# Mutations in an antibody Fv designed against NblA

The target, phycobilisome degradation protein NblA from Oscillatoriales: MEIQGDRLSTEQLVERILLSGEVSRIDREQLKLALLNDSITEKELVLIEQVLDRVRKGLLNIVDKNSI

The starting Fv: VH: EVQLLESGGGLVQPGGSLRLSCAASGFTFEDYNMSWVRQAPGKGLEWVSAIIPFLDKPYYADSVKGRFTISRDNSKNTLYLQMNSLRAEDTAVYYCARGRDPYDYELGLWGRGTLVTVSS VL: QSVLTQPPSVSAAPGQKVTISCSGSSSNFGGRDVSWYQQLPGTAPKLLIYDNNKRPSGIPDRFSGSKSGTSATLGITGLQTGDEADYYCGTYLNIRKPYVFGGGTKLTVL

In silico complex, binder last:
């Protein structure tokens, strides 16, 4: 079990990303962890899809690129 | 020149294994969605597997999940498909394909393909 | 059955226009962008149309695309014998199954 208390809910994480227009390396790790959770809901998947759609369309500023 | 070149196809028996390679050149390999797409003789295109670099997460079609493993080596600009427990229905030309732009899923660049034949 | 449905074949004479349809459901295709791929005999597929109606560099403007709701169309005008190929639509579906193709359409130029 991972240490808790520092992780945003998937809903809070996506809301912050969409409002700020920025997605960080830490945000991407948290999205990845949410996707690895066997208990992820369809609502959560839809929210993550919104982020992915904006990334594909160049509508989010990706900070701390995952290259390197 | 931007290129993808598959290798590693061949004839194997059912239950056997093969490892496909896709050598990439001419672009920043690690930023692109990379896919394997297969086409059985006389049939249509079937998406098999992808790595999505935004999430650094592999994805698999249900038909290959648990048997195939996609991976990449960014230092060698190479995508791999490890195929285990091969079945006759896995017989196909396997294409390596890259997203059109970084993080894009539309398959803008394709290799020539490599033939995998699974037969007794 | 493919998530995206295409007619298995279409045909037209040289110089004519043809359209190729691609349809899905509101849940799997509604609100999503379509791409189109051309596969000439004995060759790898090539991206022909992306984002519903945009052409990559090098694709002539006689190839066009559109999408409305759950139905997409590839249009080809001024048909040439070199257009004889298989044509596939494709779309990003979801994070669990990122990409899907239609069943393909064989175009014959008579």
């Amino acid at each position: 079990m991972e240490i808790q208390g520092d992780r945003l809910s998937t809903e809070q994480l996506v809301e912050r990303i969409l409002l700020s227009g920025e997605v960080s390396r830490i945000d991407r790790e948290q999205l990845k962890l949410a996707l690895l959770n066997d208990s992820i809901t369809e609502k959560e998947l839809v929210l993550i899809e919104q982020v992915l759609d904006r990334v594909r369309k160049g509508l989010l500023n990706i900070v701390d690129k995952n290259s390197i | 020149e931007v290129q993808l070149l598959e290798s590693g196809g061949g004839l194997v028996q059912p239950g056997g294994s093969l490892r496909l390679s896709c050598a990439a050149s001419g672009f920043t390999f690690e930023d692109y969605n990379m896919s394997w797409v297969r086409q059985a003789p006389g049939k249509g295109l079937e998406w098999v597997s992808a790595i999505i670099p935004f999430l650094d997460k592999p994805y698999y079609a249900d038909s290959v999940k648990g048997r195939f493993t996609i991976s990449r080596d960014n230092s060698k600009n190479t995508l791999y498909l490890q195929m285990n427990s091969l079945r006759a229905e896995d017989t196909a030309v396997y294409y390596c394909a890259r997203g059109r732009d970084p993080y894009d899923y539309e398959l803008g660049l394709w290799g020539r393909g490599t033939l995998v034949t699974v037969s007794s | 059955q493919s998530v995206l449905t295409q007619p298995p074949s279409v045909s037209a004479a040289p110089g004519q226009k043809v359209t190729i349809s691609c349809s899905g459901s509101s849940s799997n295709f509604g609100g999503r962008d379509v791409s189109w791929y051309q596969q000439l005999p004995g060759t790898a597929p090539k991206l022909l149309i992306y984002d519903n109606n945009k052409r990559p560099s090098g694709i002539p403007d006689r190839f066009s695309g559109s999408k409305s709701g759950t139905s997409a169309t590839l249009g080809i005008t001024g048909l040439q014998t070199g257009d004889e190929a298989d044509y596939y639509c494709g779309t990003y579906l979801n994070i669990r199954k990122p990409y899907v193709f239609g069943g393909g359409t064989k175009l014959t130029v008579l």

The site is largely helical, with nonpolar residues such as Leu35, Leu52 and Val55 alongside charged Arg28, Lys32, Glu49 and Arg56. The Fv meets it through CDR-H2, CDR-H3 and CDR-L3. Binder residues carry H: (heavy) or L: (light), target residues have no prefix, and numbering is sequential along each chain. All structures and outcomes come from prediction, not laboratory measurement. Each mutant is compared with the parent sequence, the best design so far.

## 1. Position L:95

With glutamine in place of L:Ile95, predicted binding is weaker. The isoleucine packs against Leu35, Glu49 and Leu52, and its backbone hydrogen-bonds to Glu49. The mutant cannot be placed reliably, but a polar amide probably suits the two leucines poorly.

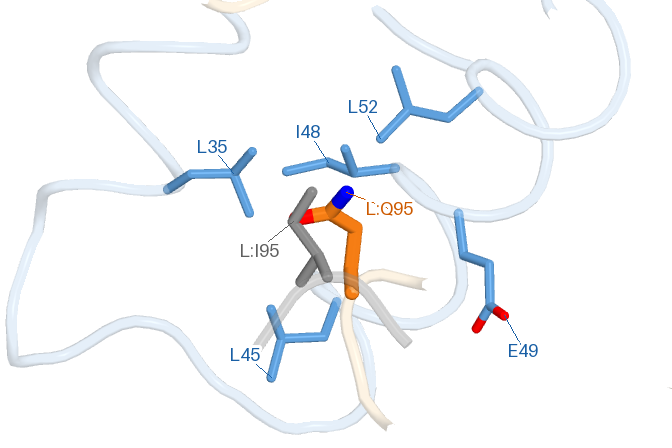
Glutamine in place of L:Ile95 near Leu35, Glu49 and Leu52, with the old side chain gray, the new one orange and target residues blue. Here and below, any dashes link polar atoms that lie close in one sampled model; the text follows the consensus of the predictions, so the two can differ.

## 2. Position H:59

Arginine in place of H:Tyr59 leaves predicted binding essentially unchanged. The tyrosine only grazes Leu35 and the arginine finds no lasting partner, suggesting a peripheral position. The H:Asp56 backbone hydrogen bond to Lys32 disappears without evident cost. The parent sequence stays.

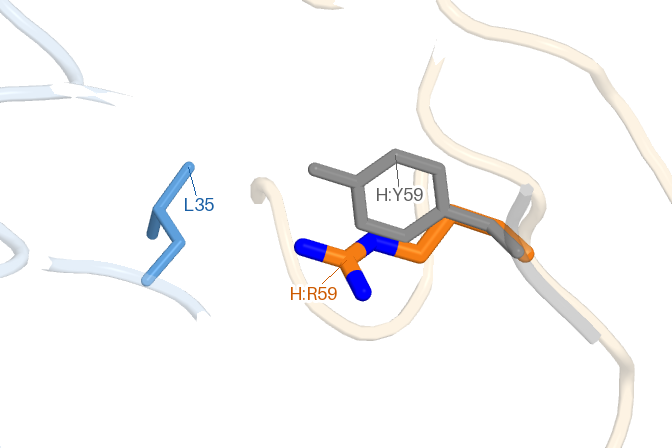
Arginine in place of H:Tyr59, with Leu35.

## 3. Position H:105

Computed binding holds roughly steady with threonine in place of H:Tyr105. Both residues lie against Arg56, so this contact apparently does not require an aromatic ring. The tyrosine is retained.

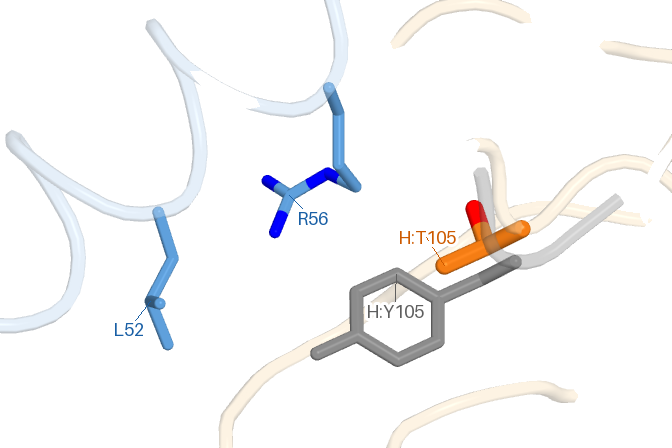
Threonine in place of H:Tyr105, with Leu52 and Arg56.

## 4. Positions H:53 and H:54

Leucine in place of H:Pro53, together with tyrosine in place of H:Phe54, is predicted to diminish binding sharply. The proline has no stable target contact, whereas the phenylalanine nestles among Val23, Arg28, Val51, Leu52, Val55 and Ile62. The mutant yields no dependable structure, and this pair alone cannot show which mutation is responsible.

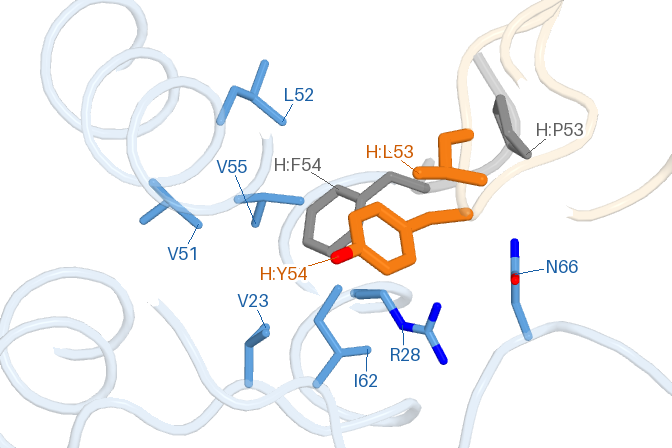
Leucine and tyrosine in place of H:Pro53 and H:Phe54, overlaid on the parent's pose near Val23, Arg28, Leu52 and Val55.

## 5. Position L:92

With isoleucine in place of L:Tyr92, predicted binding is about the same. The tyrosine hydrogen-bonds to Glu49 and packs against Glu49 and Arg56; isoleucine keeps only the Arg56 contact. New salt bridges from H:Asp104 and L:Asp33 to Arg56 may offset the loss. The mutation is not adopted.

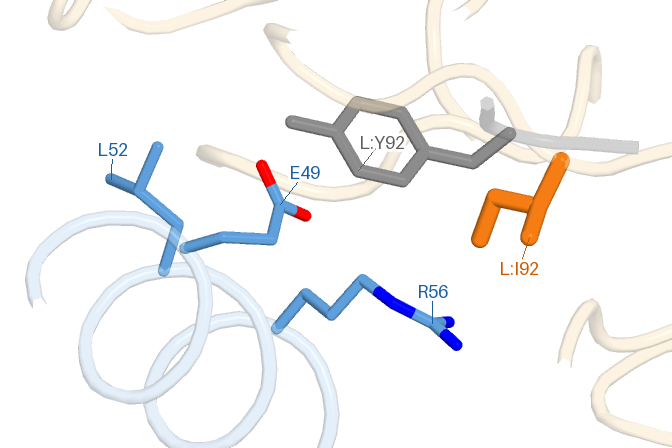
Isoleucine in place of L:Tyr92, with Glu49, Leu52 and Arg56.

## 6. Position H:54

Tyrosine in place of H:Phe54, on its own, makes computed binding go down steeply. Again no reliable pose emerges. The added hydroxyl probably crowds the mostly nonpolar pocket or is buried without a partner. This mutation is enough to account for the decline in mutant 4.

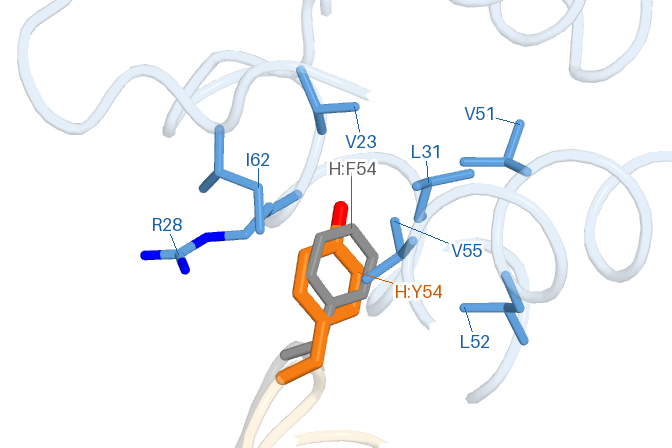
Tyrosine in place of H:Phe54, with Val23, Leu31, Val51, Leu52, Val55 and Ile62.

## 7. Position L:29

Isoleucine in place of L:Phe29 is predicted to boost binding. Neither residue makes sustained contact with the target, so the effect is presumably indirect, perhaps through the shape of CDR-L1. H:Asp104 and H:Glu106 gain salt bridges to Arg56, while the hydrogen bonds from H:Asp56 to Lys32 and L:Tyr92 to Glu49 are lost. This mutant becomes the parent sequence.

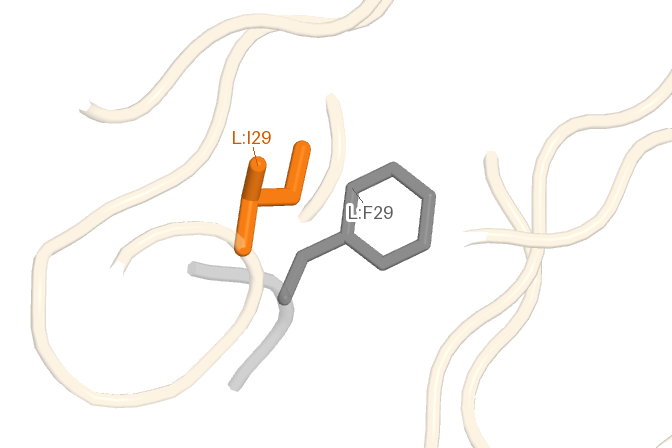
Isoleucine in place of L:Phe29, with no target residue close enough to draw.

## 8. Positions H:106 and L:96

With serine in place of H:Glu106 and tyrosine in place of L:Arg96, predicted binding is improved. The glutamate's salt bridge to Arg56 and the arginine's to Glu42 both vanish, as does the H:Asp104 bridge. The serine has no regular partner, and the tyrosine only brushes Leu45, which the arginine packed against.

The two hydrogen bonds lost in mutant 7 return. Exposed salt bridges often contribute little, which may explain why these are expendable. Neither mutation can be credited separately, and both are carried forward.

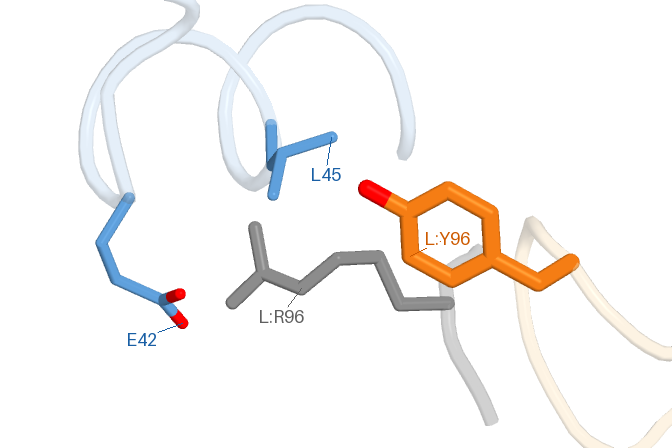
Tyrosine in place of L:Arg96, with Glu42 and Leu45.

## 9. Position L:95

Predicted binding is much weaker with tyrosine in place of L:Ile95. In this parent, isoleucine contacts Leu35, Leu45, Ile48 and Leu52. Tyrosine reaches only the first two, and L:Tyr92 loses its hold on Glu49. Taken with the glutamine result, this suggests that the patch prefers a compact aliphatic side chain.

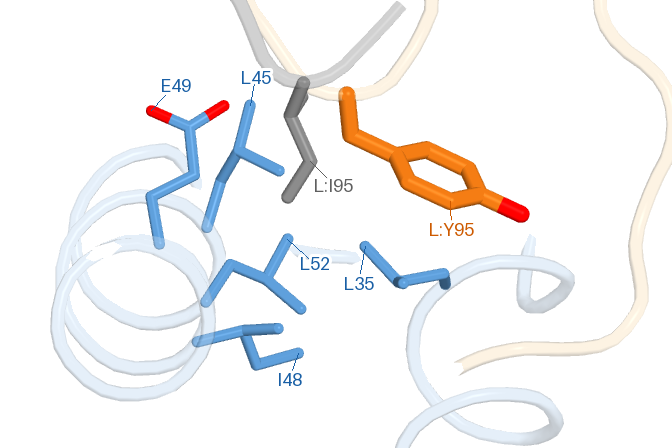
Tyrosine in place of L:Ile95, with Leu35, Leu45, Ile48 and Leu52.

## 10. Position H:105

Phenylalanine in place of H:Tyr105 greatly reduces predicted binding. The ring still rests on Arg56, but the hydrogen bonds from L:Tyr92 to Arg56 and H:Asp56 to Lys32 go, along with L:Ile95 packing on Ile48. Threonine, tolerated in an earlier parent, shares tyrosine's hydroxyl, so polarity may matter. The position's own contacts do not explain the drop.

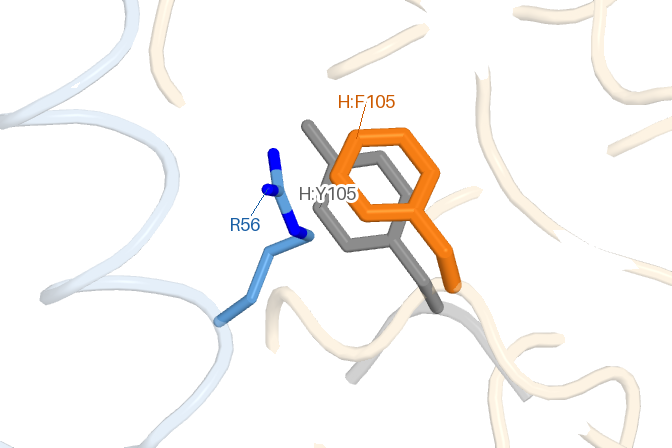
Phenylalanine in place of H:Tyr105, with Arg56.

## 11. Position H:53

Computed binding goes up with isoleucine in place of H:Pro53. Both residues hydrogen-bond to Arg28 through the backbone, and the gains lie next door: H:Phe54 adds Leu31 and H:Leu55 adds Arg28. Removing proline's constraint may let CDR-H2 settle more snugly. The isoleucine joins the parent sequence.

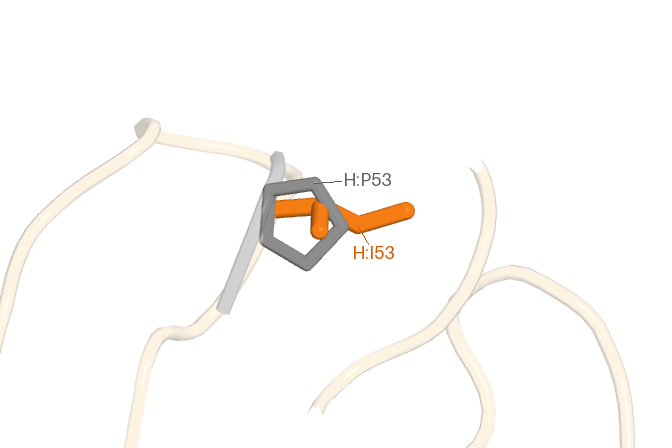
Isoleucine in place of H:Pro53, with no target residue near enough to show.

## 12. Position H:54

In the updated parent, tyrosine in place of H:Phe54 makes predicted binding far weaker. The phenylalanine now fills a pocket that includes Leu31, and its backbone hydrogen-bonds to Arg28. The mutant again cannot be positioned with confidence, suggesting that the altered loop does nothing to accommodate a hydroxyl.

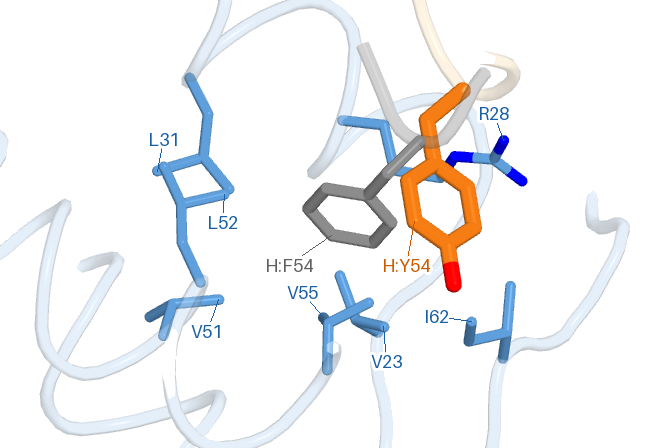
Tyrosine in place of H:Phe54, superimposed on the parent's pose among Val23, Arg28, Leu31, Leu52 and Val55.

## 13. Position H:53

Tryptophan in place of H:Ile53 is predicted to diminish binding severely. It keeps the backbone hydrogen bond and adds packing against Arg28, Ile62 and Lys65. However, H:Leu55 loses Arg28 and L:Tyr92 loses its hydrogen bond to Arg56. The bulky indole may gain its contacts by displacing better ones.

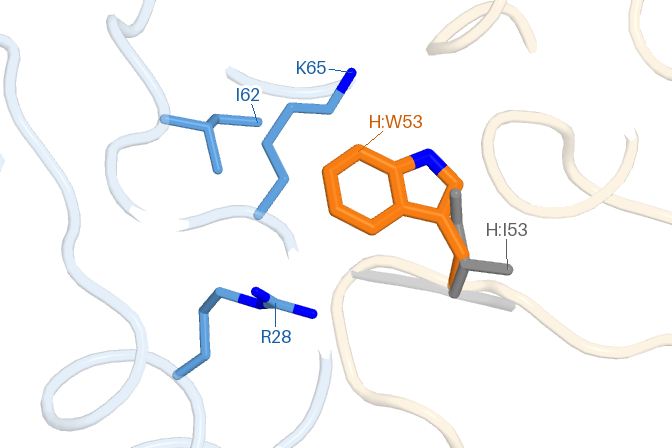
Tryptophan in place of H:Ile53, with Arg28, Ile62 and Lys65.

## 14. Position L:92

With aspartate in place of L:Tyr92, predicted binding is reduced. The tyrosine packs against and hydrogen-bonds to both Glu49 and Arg56, whereas aspartate offers only a salt bridge to Arg56. Since isoleucine was tolerated earlier, the likely costs are lost nonpolar bulk and a negative charge near Glu49.

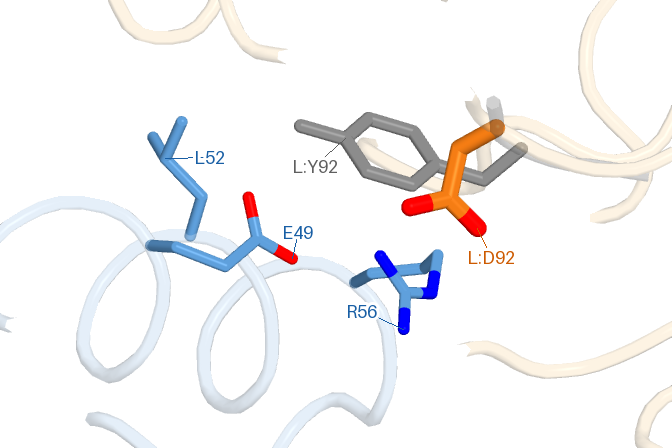
Aspartate in place of L:Tyr92, with Glu49, Leu52 and Arg56.

## 15. Positions H:56 and L:32

Methionine in place of H:Asp56, combined with glycine in place of L:Arg32, sends computed binding far down. Methionine preserves the backbone hydrogen bond to Lys32 and adds packing against Arg28 and Glu29. Glycine removes a salt bridge to Glu49, though also a like-charge approach to Arg56. Elsewhere, L:Tyr92 loses its Arg56 hydrogen bond and L:Tyr96 leaves Leu45. Weakened light-chain contacts are a plausible cause, but the two mutations are not separated.

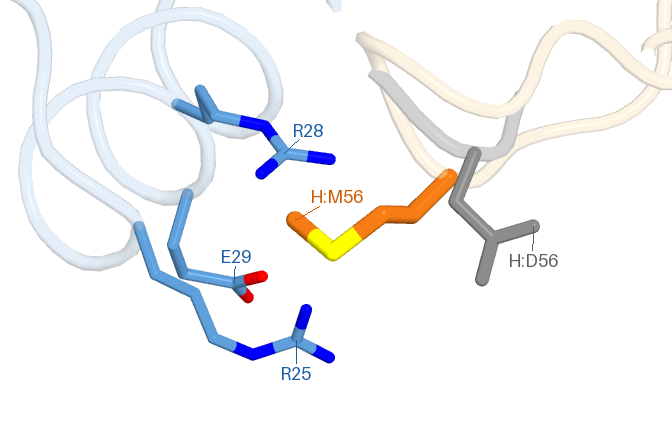
Methionine in place of H:Asp56, with Arg25, Arg28 and Glu29.

## 16. Position H:103

Aspartate in place of H:Tyr103 gives weaker predicted binding. The tyrosine lies against Ile62, while the aspartate only skims Val55, Arg56 and Ile62, and H:Leu55 loses Arg28. A short, charged side chain probably covers this nonpolar surface poorly.

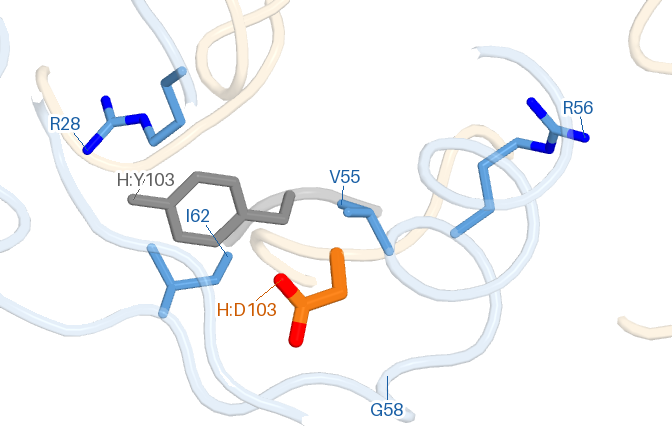
Aspartate in place of H:Tyr103, with Arg28, Val55, Arg56 and Ile62.

## 17. Position H:57

With leucine in place of H:Lys57, predicted binding is stronger. The lysine makes only glancing contact with Leu36, whereas leucine packs against both Leu36 and Lys32. H:Leu55 also gains Leu31, and H:Tyr103 gains packing and a hydrogen bond with Arg28. Leucine plausibly matches the nonpolar surface while removing a positive charge beside Lys32. The mutation is kept.

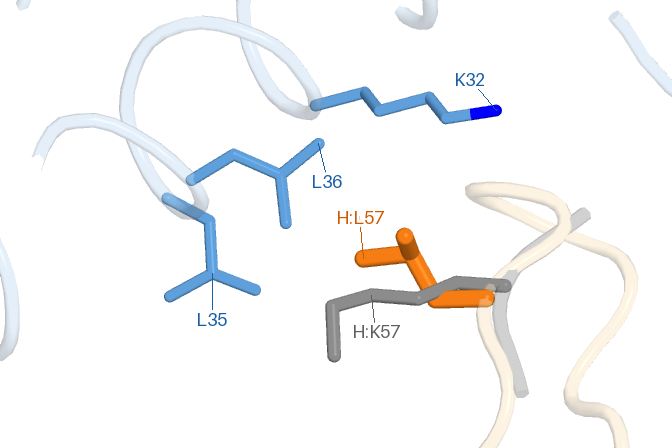
Leucine in place of H:Lys57, with Lys32, Leu35 and Leu36.

## The resulting design and the target's preferences

Mutant 17 is the best design overall: VH: EVQLLESGGGLVQPGGSLRLSCAASGFTFEDYNMSWVRQAPGKGLEWVSAIIIFLDLPYYADSVKGRFTISRDNSKNTLYLQMNSLRAEDTAVYYCARGRDPYDYSLGLWGRGTLVTVSS VL: QSVLTQPPSVSAAPGQKVTISCSGSSSNIGGRDVSWYQQLPGTAPKLLIYDNNKRPSGIPDRFSGSKSGTSATLGITGLQTGDEADYYCGTYLNIYKPYVFGGGTKLTVL

It carries H:Ile53, H:Leu57, H:Ser106, L:Ile29 and L:Tyr96. Its predicted binding is far stronger than that of the starting Fv, and its interface is modelled with confidence.

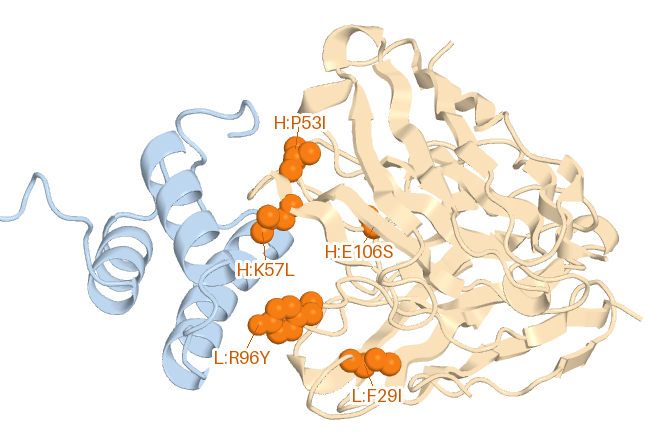
The final complex, with the target pale blue, the binder pale orange and side chains that differ from the start as orange spheres.

The predictions favor two hydrophobic anchors: H:Phe54 in the pocket formed by Val23, Arg28, Leu31, Val51, Leu52, Val55 and Ile62, and L:Ile95 against Leu35, Leu45, Ile48 and Leu52. Around the first, they favor medium aliphatic residues at H:53 and H:57, with H:Leu55 packing alongside and H:Tyr103 spanning Arg28 and Ile62. Near Glu49 and Arg56, they favor a sizeable uncharged residue at L:92, tyrosine or possibly threonine at H:105 and, less certainly, keeping L:Arg32.

The predictions disfavor a hydroxyl on the H:54 ring, glutamine or tyrosine at L:95, tryptophan at H:53, phenylalanine at H:105 and aspartate at L:92 or H:103. Close nonpolar fit appears to matter more to computed binding than extra salt bridges or contacts gained through sheer bulk.